The binder covered a surface of strands and adjoining loops on a lactococcin 972 family bacteriocin from Bacillales, where acidic side chains lay beside aromatic and aliphatic ones. The starting design was a helical minibinder of 85 residues. All structures and binding effects described here were computed, not measured.

Target sequence: MFKFKTIAAGVLALGLLASNSTAFAYSSSGQTFTKSWEKSSTGTNWVINYGFNDLFINEDYTHTKHMTRSHIAQVVNGNGSHADSDKAGNWAGIEVTHKGSTIYYYIK

Starting binder sequence: MSADEFESRLKEFAGRYIVLRSQAKYLRKRGDLSPRQRRLAQEAADHLMSLFRSRPEDASDEEFVAWMERNVARLRELIEAAEAA

In silico complex, binder last:
Amino acid sequence: MFKFKTIAAGVLALGLLASNSTAFAYSSSGQTFTKSWEKSSTGTNWVINYGFNDLFINEDYTHTKHMTRSHIAQVVNGNGSHADSDKAGNWAGIEVTHKGSTIYYYIK
Amino acid sequence: MSADEFESRLKEFAGRYIVLRSQAKYLRKRGDLSPRQRRLAQEAADHLMSLFRSRPEDASDEEFVAWMERNVARLRELIEAAEAA
């Protein structure tokens, strides 16, 4: 059973409670993919940074850190779902060649 | 340098950066690392994250290429040191 939480400001955040874990989802709604941009959101012990980076190539990305638990940074774009995980206190980060018009970003 | 030369150099660095990024992520997640190897792999991961968000402001094309070369070379050095440790 999943429980969802919605976070305002042009993103969809879904809170999932499964075995004492919560996941949040964000989207690229309202953004273009012509210049780098980044958005951030925080919870009590975690942060998600997500966006579009054009330093070398055009990429959609999610970077996460959680201070008290392992966690997953995930991007879903036109090239599919890609993720990276890491331990409490470490950054997890995933960068995917950009494809698509609506991109989804998760911390899990 | 010319615009064509600059673009060619950026493409070359992008290719090397992507390979090194994959290597750094793989290395960090190996289960058989010694404590010294783990520290060096973490340094490589930290350098990668810093590079992703860094761009020298007001740099000429030549200065930007030099900055890219230094940072990609440093990433490689950390990976190689971790593998040798």

In binder helix 1, A14, Y17 and I18 lay against target F56 and I57, while R21, K25, R28 and K29 met an acidic patch formed by target E59, D84, D86 and E95. In helix 2, M49, F52 and R53 gathered around target H63, and M68 of helix 3 touched target F56. Each mutant was made from the running best binder and compared with it.

## Mutant 1: positions 42 and 49

Replacing Q with E at position 42 and M with D at position 49 greatly reduced predicted binding. In helix 2, Q42 had grazed target N90 and M49 had rested on target H63. The mutant could not be placed reliably. Added negative charge may have suited this acidic surface poorly, but the replacements were not separated.

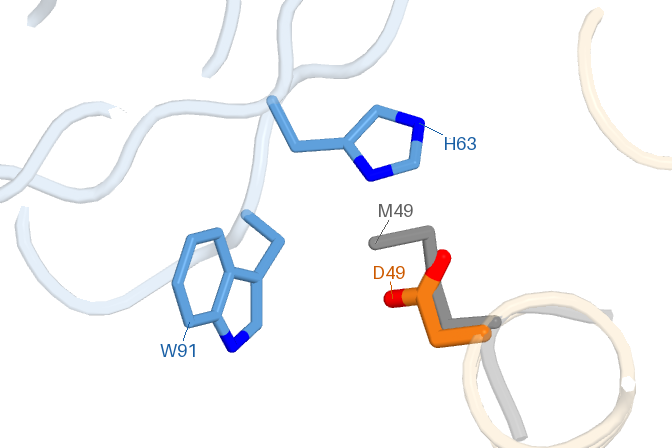
M to D at position 49, overlaid on the earlier pose near target H63 and W91, with the old side chain gray, the new one orange and target residues blue. Only one of the repeated predictions is pictured each time, with dashes for its possible hydrogen bonds; the text goes by what most predictions agree on, which may be fewer bonds.

## Mutant 2: position 42

Q to S at position 42 left predicted binding essentially unchanged. Serine gave up the marginal contact with target N90, while binder R55 gained a salt bridge and a backbone hydrogen bond to target D54. Glutamine apparently contributed little in the starting design, which remained the running best.

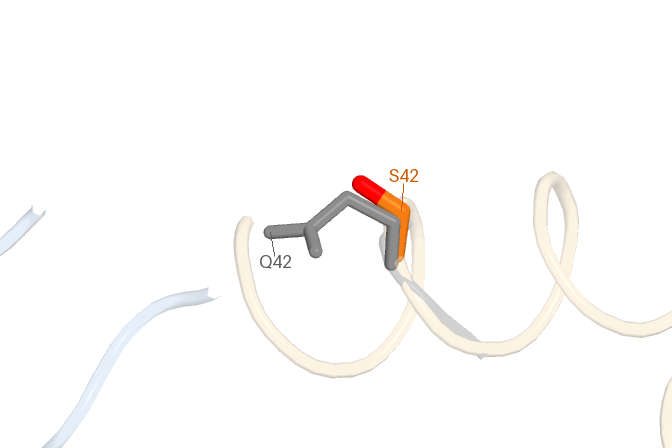
Q to S at position 42, with the old binder overlaid on the new pose and no target residue near enough to draw.

## Mutant 3: position 21

R to Y at position 21 was predicted to weaken binding severely. The helix 1 arginine had formed salt bridges with target E59 and E95, and no dependable pose emerged with tyrosine. A neutral ring probably could not substitute for a positive charge between these carboxylates.

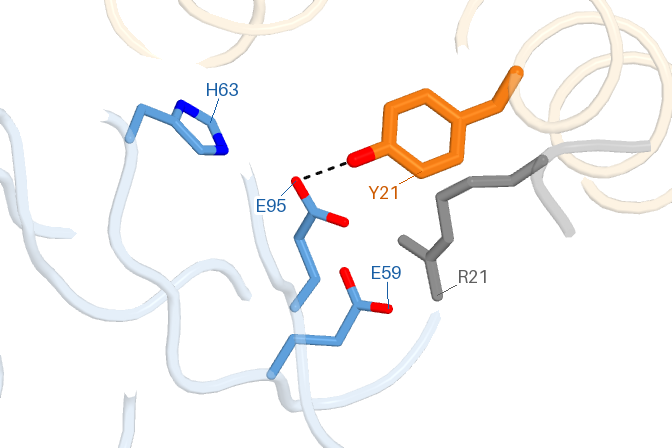
R to Y at position 21, with target E59, H63 and E95.

## Mutant 4: position 49

M to F at position 49 was predicted to strengthen binding greatly. Methionine had contacted target H63, whereas phenylalanine also reached W91 and G93, suggesting that a broad ring filled this aromatic site better. Binder A45 settled against target W91, Q42 hydrogen-bonded to that residue's backbone, and K29 paired with target D86. Salt bridges from binder K25 to target E95 and from binder R28 to target D86 were lost, as was the hydrogen bond from binder R53 to target H63. This mutant became the running best.

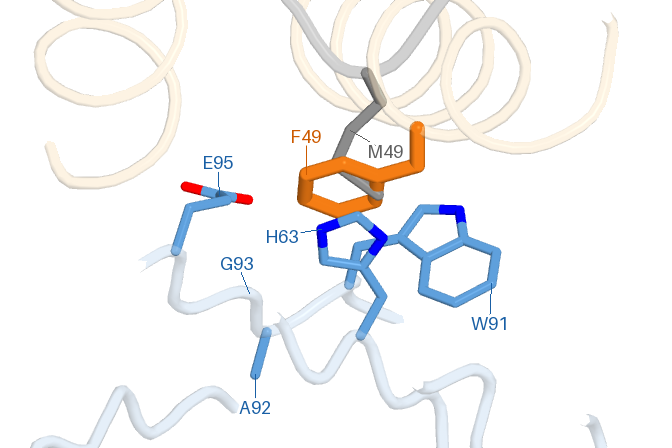
M to F at position 49, with target H63, W91, A92, G93 and E95.

## Mutant 5: position 55

R to K at position 55 gave a much poorer predicted binder. Like arginine, lysine at this loop position paired with target D54 and lay against target L55, so the local contacts did not explain the result. Elsewhere, salt bridges along helix 1 rearranged, and binder Q42 lost its hold on target N90 and W91.

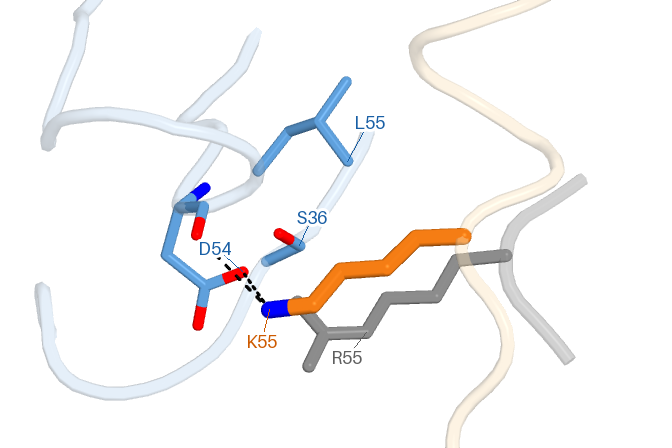
R to K at position 55, with target S36, D54 and L55.

## Mutant 6: position 52

With F to Y at position 52, predicted binding was improved. Both rings, projecting from helix 2, sat against target N53, Y61, H63 and E95. The hydroxyl may have suited these partly polar surroundings, although no new hydrogen bond appeared to account for the gain. Y52 was carried forward with F49.

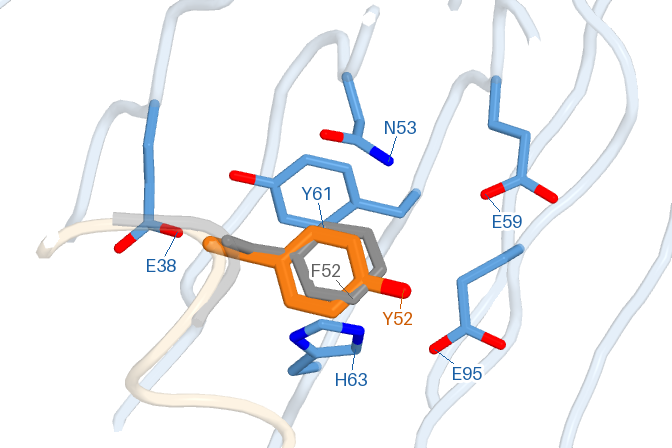
F to Y at position 52, with target E38, N53, E59, Y61, H63 and E95.

## Mutant 7: position 42

Q to E at position 42, made alone, sharply reduced predicted binding. Glutamine had lain against target N90 and hydrogen-bonded to the W91 backbone, but glutamate kept no stable contact. Binder A45 also left target W91, and binder Y52 left target E95. Glutamate has glutamine's shape but is charged and lacks its side-chain hydrogen-bond donor, and either difference could have mattered.

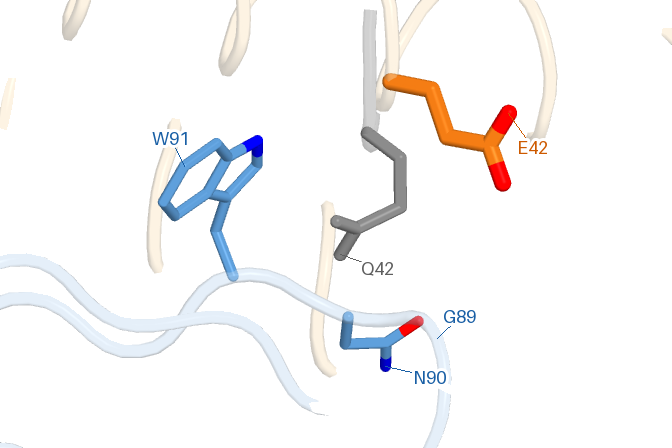
Q to E at position 42, with target G89, N90 and W91.

## Mutant 8: positions 42 and 45

Combining Q to E at position 42 with A to S at position 45 produced a far poorer predicted binder. E42 only brushed target G89 and N90, without glutamine's hydrogen bond. S45 touched target W91 as alanine had, and binder R28 gained contacts there. Since E42 alone had been costly, it probably sufficed to explain the loss.

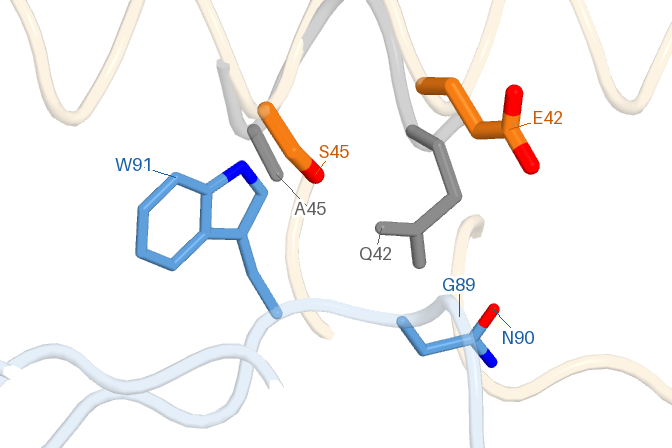
Q to E at position 42 and A to S at position 45, with target G89, N90 and W91.

## Mutant 9: positions 49 and 55

F to Y at position 49 and R to A at position 55 were together predicted to weaken binding greatly. Y49 retained target H63, W91 and G93 but not A92, which F49 touched in the running best. A55 still met target L55 but could not form the salt bridge with D54. The missing charge was a plausible cause, though the added hydroxyl was not tested separately.

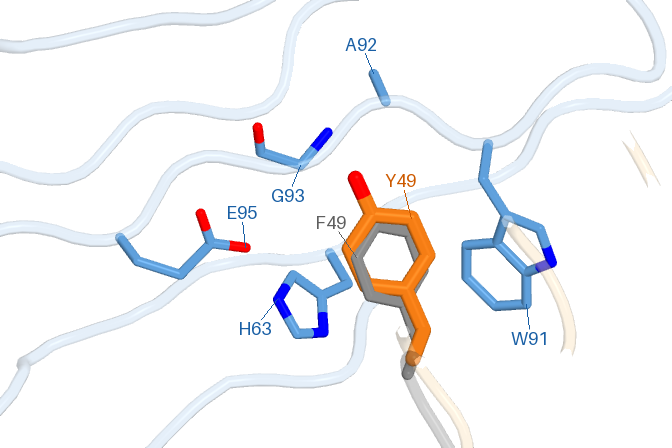
F to Y at position 49, with target H63, W91, A92, G93 and E95.

## Mutant 10: position 10

After L to M at position 10, predicted binding was about the same. The helix 1 leucine had made no consistent contact, and methionine only skimmed target L55 and F56. The position appeared peripheral, and the replacement was not kept.

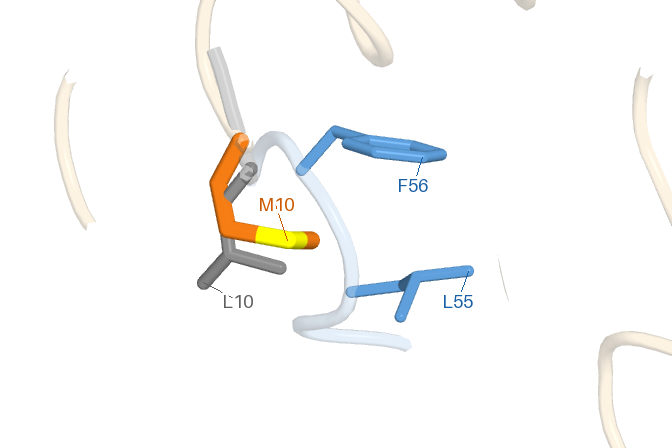
L to M at position 10, with target L55 and F56.

## Mutant 11: position 53

R to E at position 53 greatly reduced predicted binding. The helix 2 arginine had formed a salt bridge with target E38, whereas glutamate found no lasting partner, consistent with repulsion between like charges. The binder shifted, separating its Q42 from target N90 and W91 and breaking the salt bridge between its K29 and target D86.

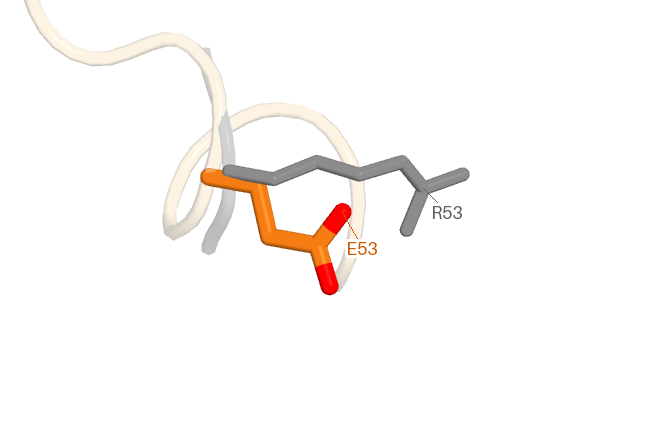
R to E at position 53, with the old binder overlaid on the new pose and no target residue near enough to draw.

## Mutant 12: position 55

R to T at position 55 yielded a much poorer predicted binder. Threonine lost the salt bridge to target D54 and made only glancing contact with target N53 and L55. The short, neutral side chain probably lacked the necessary reach and charge, and a new hydrogen bond from binder Y52 to target E59 did not compensate.

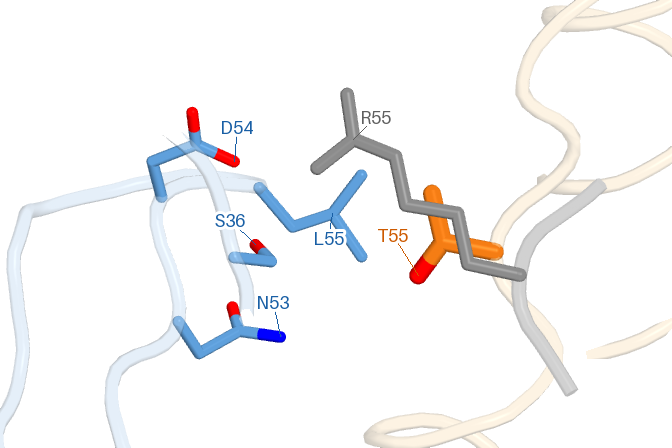
R to T at position 55, with target S36, N53, D54 and L55.

## Mutant 13: positions 42 and 52

With Q to D at position 42 and Y to M at position 52, predicted binding was strongly reduced. D42 scarcely reached target N90 and lacked the hydrogen bond to W91. M52 kept target N53 and Y61 but lost H63 and E95, which the ring had covered. Either replacement could have contributed.

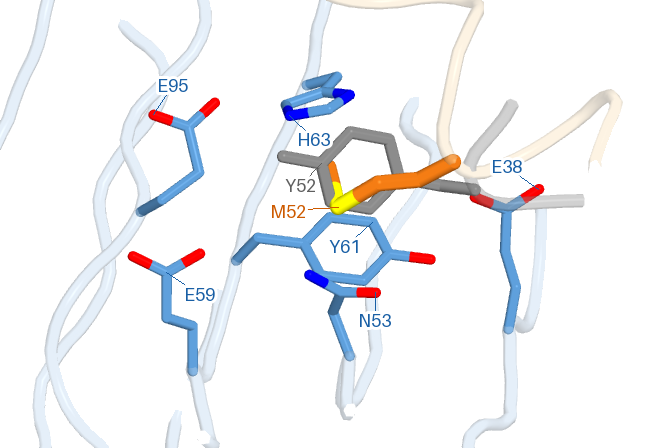
Y to M at position 52, with target E38, N53, E59, Y61, H63 and E95.

## Mutant 14: positions 14 and 17

A to K at position 14 with Y to Q at position 17 was predicted to weaken binding substantially. Both helix 1 positions still touched target F56, and K14 also reached target L55, but polar side chains were probably poor partners for this hydrophobic loop. Binder R55 also lost its packing against target L55, and binder Q42 and A45 lost contacts with target W91.

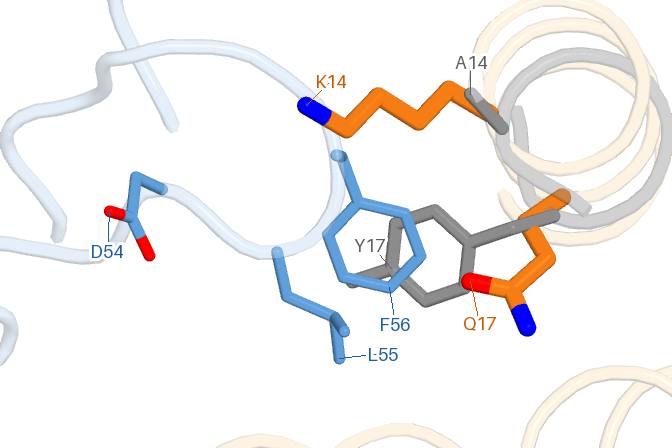
A to K at position 14 and Y to Q at position 17, with target D54, L55 and F56.

## Mutant 15: positions 38 and 53

R to Y at position 38 and R to K at position 53 gave a far poorer predicted binder, with no trustworthy pose. In helix 2, R38 had lightly touched target N90, and R53 had paired with target E38. Lysine preserved the charge but perhaps not the geometry of that pairing, although the tyrosine could equally have been responsible.

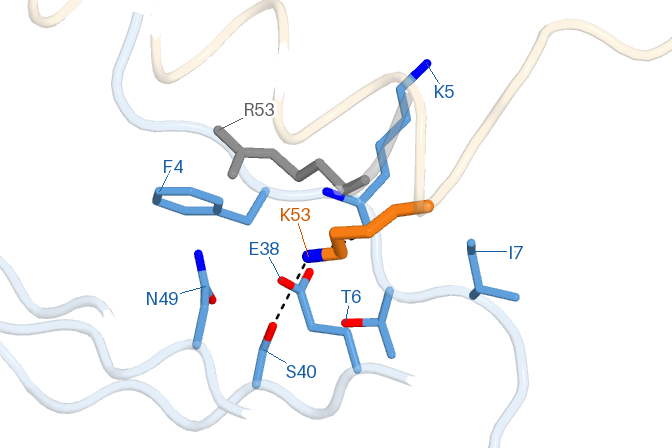
R to K at position 53, with target residues including E38, S40 and N49.

## Mutant 16: positions 46 and 49

D to Y at position 46 together with F to V at position 49 greatly reduced predicted binding. In helix 2, Y46 leaned on target W91, which aspartate had only grazed. V49 kept target H63 and W91 but lost A92 and G93, and binder Q42 lost its hydrogen bond. Valine's small size and low helix propensity may have contributed, but its effect was not isolated.

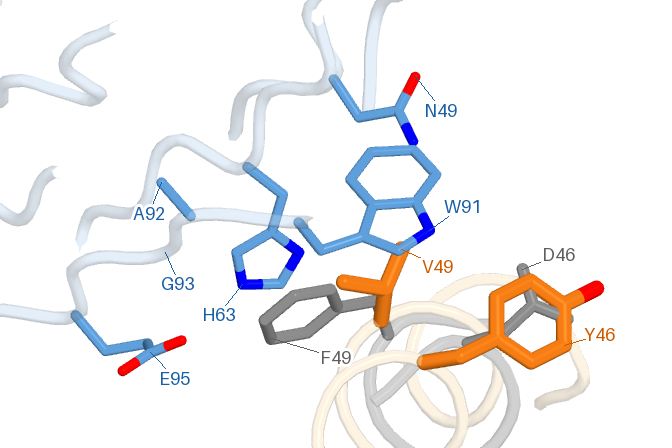
F to V at position 49 and D to Y at position 46, with target N49, H63, W91, A92, G93 and E95.

## Mutant 17: positions 18 and 46

I to F at position 18 together with D to E at position 46 gave a better predicted binder. In the running best, I18 of helix 1 had no persistent contact, whereas F18 lay against target F56 and I57. Position 46 remained at the fringe of target W91. Fuller coverage of the hydrophobic loop was a plausible explanation, but neither replacement was tested alone. Both were carried forward.

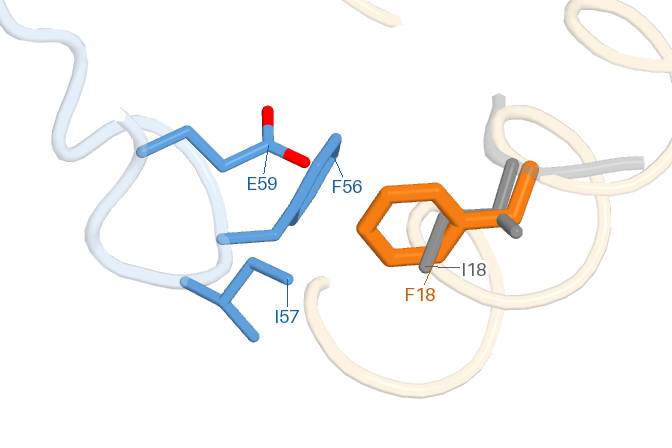
I to F at position 18, with target F56, I57 and E59.

## Mutant 18: position 29

K to V at position 29 was predicted to weaken binding severely. The helix 1 lysine had bridged target D84 and D86 and hydrogen-bonded to the S85 backbone. A valine side chain can do neither, which probably explained why the mutant had no reliable pose.

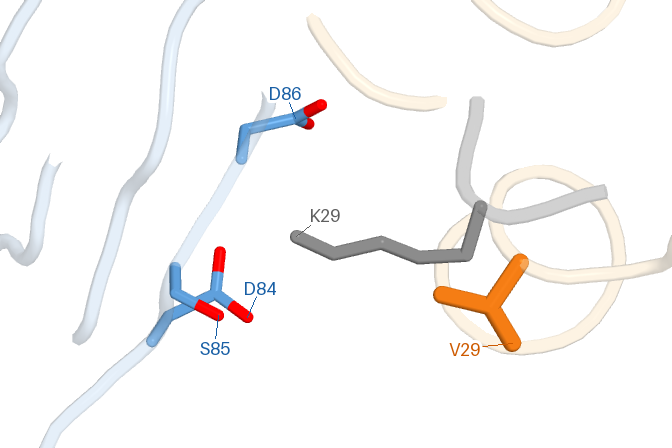
K to V at position 29, with target D84, S85 and D86.

## The final design and the target's preferences

Mutant 17 was the best design overall, a far better predicted binder than the start, with a confidently modelled interface. It carried I to F at position 18, D to E at position 46, M to F at position 49 and F to Y at position 52.

Final binder sequence: MSADEFESRLKEFAGRYFVLRSQAKYLRKRGDLSPRQRRLAQEAAEHLFSLYRSRPEDASDEEFVAWMERNVARLRELIEAAEAA

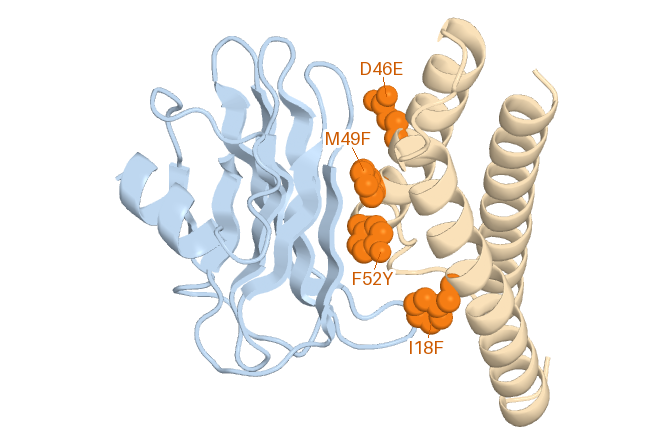
The final complex, with the target pale blue, the binder pale orange and side chains that differ from the start as orange spheres.

The predictions favored aromatic residues at the center of the interface: binder F49 against target H63 and W91, and binder Y52 across target N53, Y61, H63 and E95. The target loop from L55 to I57 appeared to suit a nonpolar cover, supplied by binder F13, A14, Y17 and F18 in helix 1 and F64, W67 and M68 in helix 3.

Around this center, the predictions favored positive side chains facing target acids: binder R21 at target E59, K29 at target D84 and D86, R53 at target E38, and R55 at target D54. Charge alone was insufficient at position 55, where even lysine fared much worse than arginine. Once F49 was present, the neutral amide of binder Q42 was favored over an acid beside the target W91 backbone. The models argued against removing or reversing those positive charges and, less certainly because the replacements came in pairs, against giving up the rings at positions 49 and 52 or placing polar side chains at positions 14 and 17.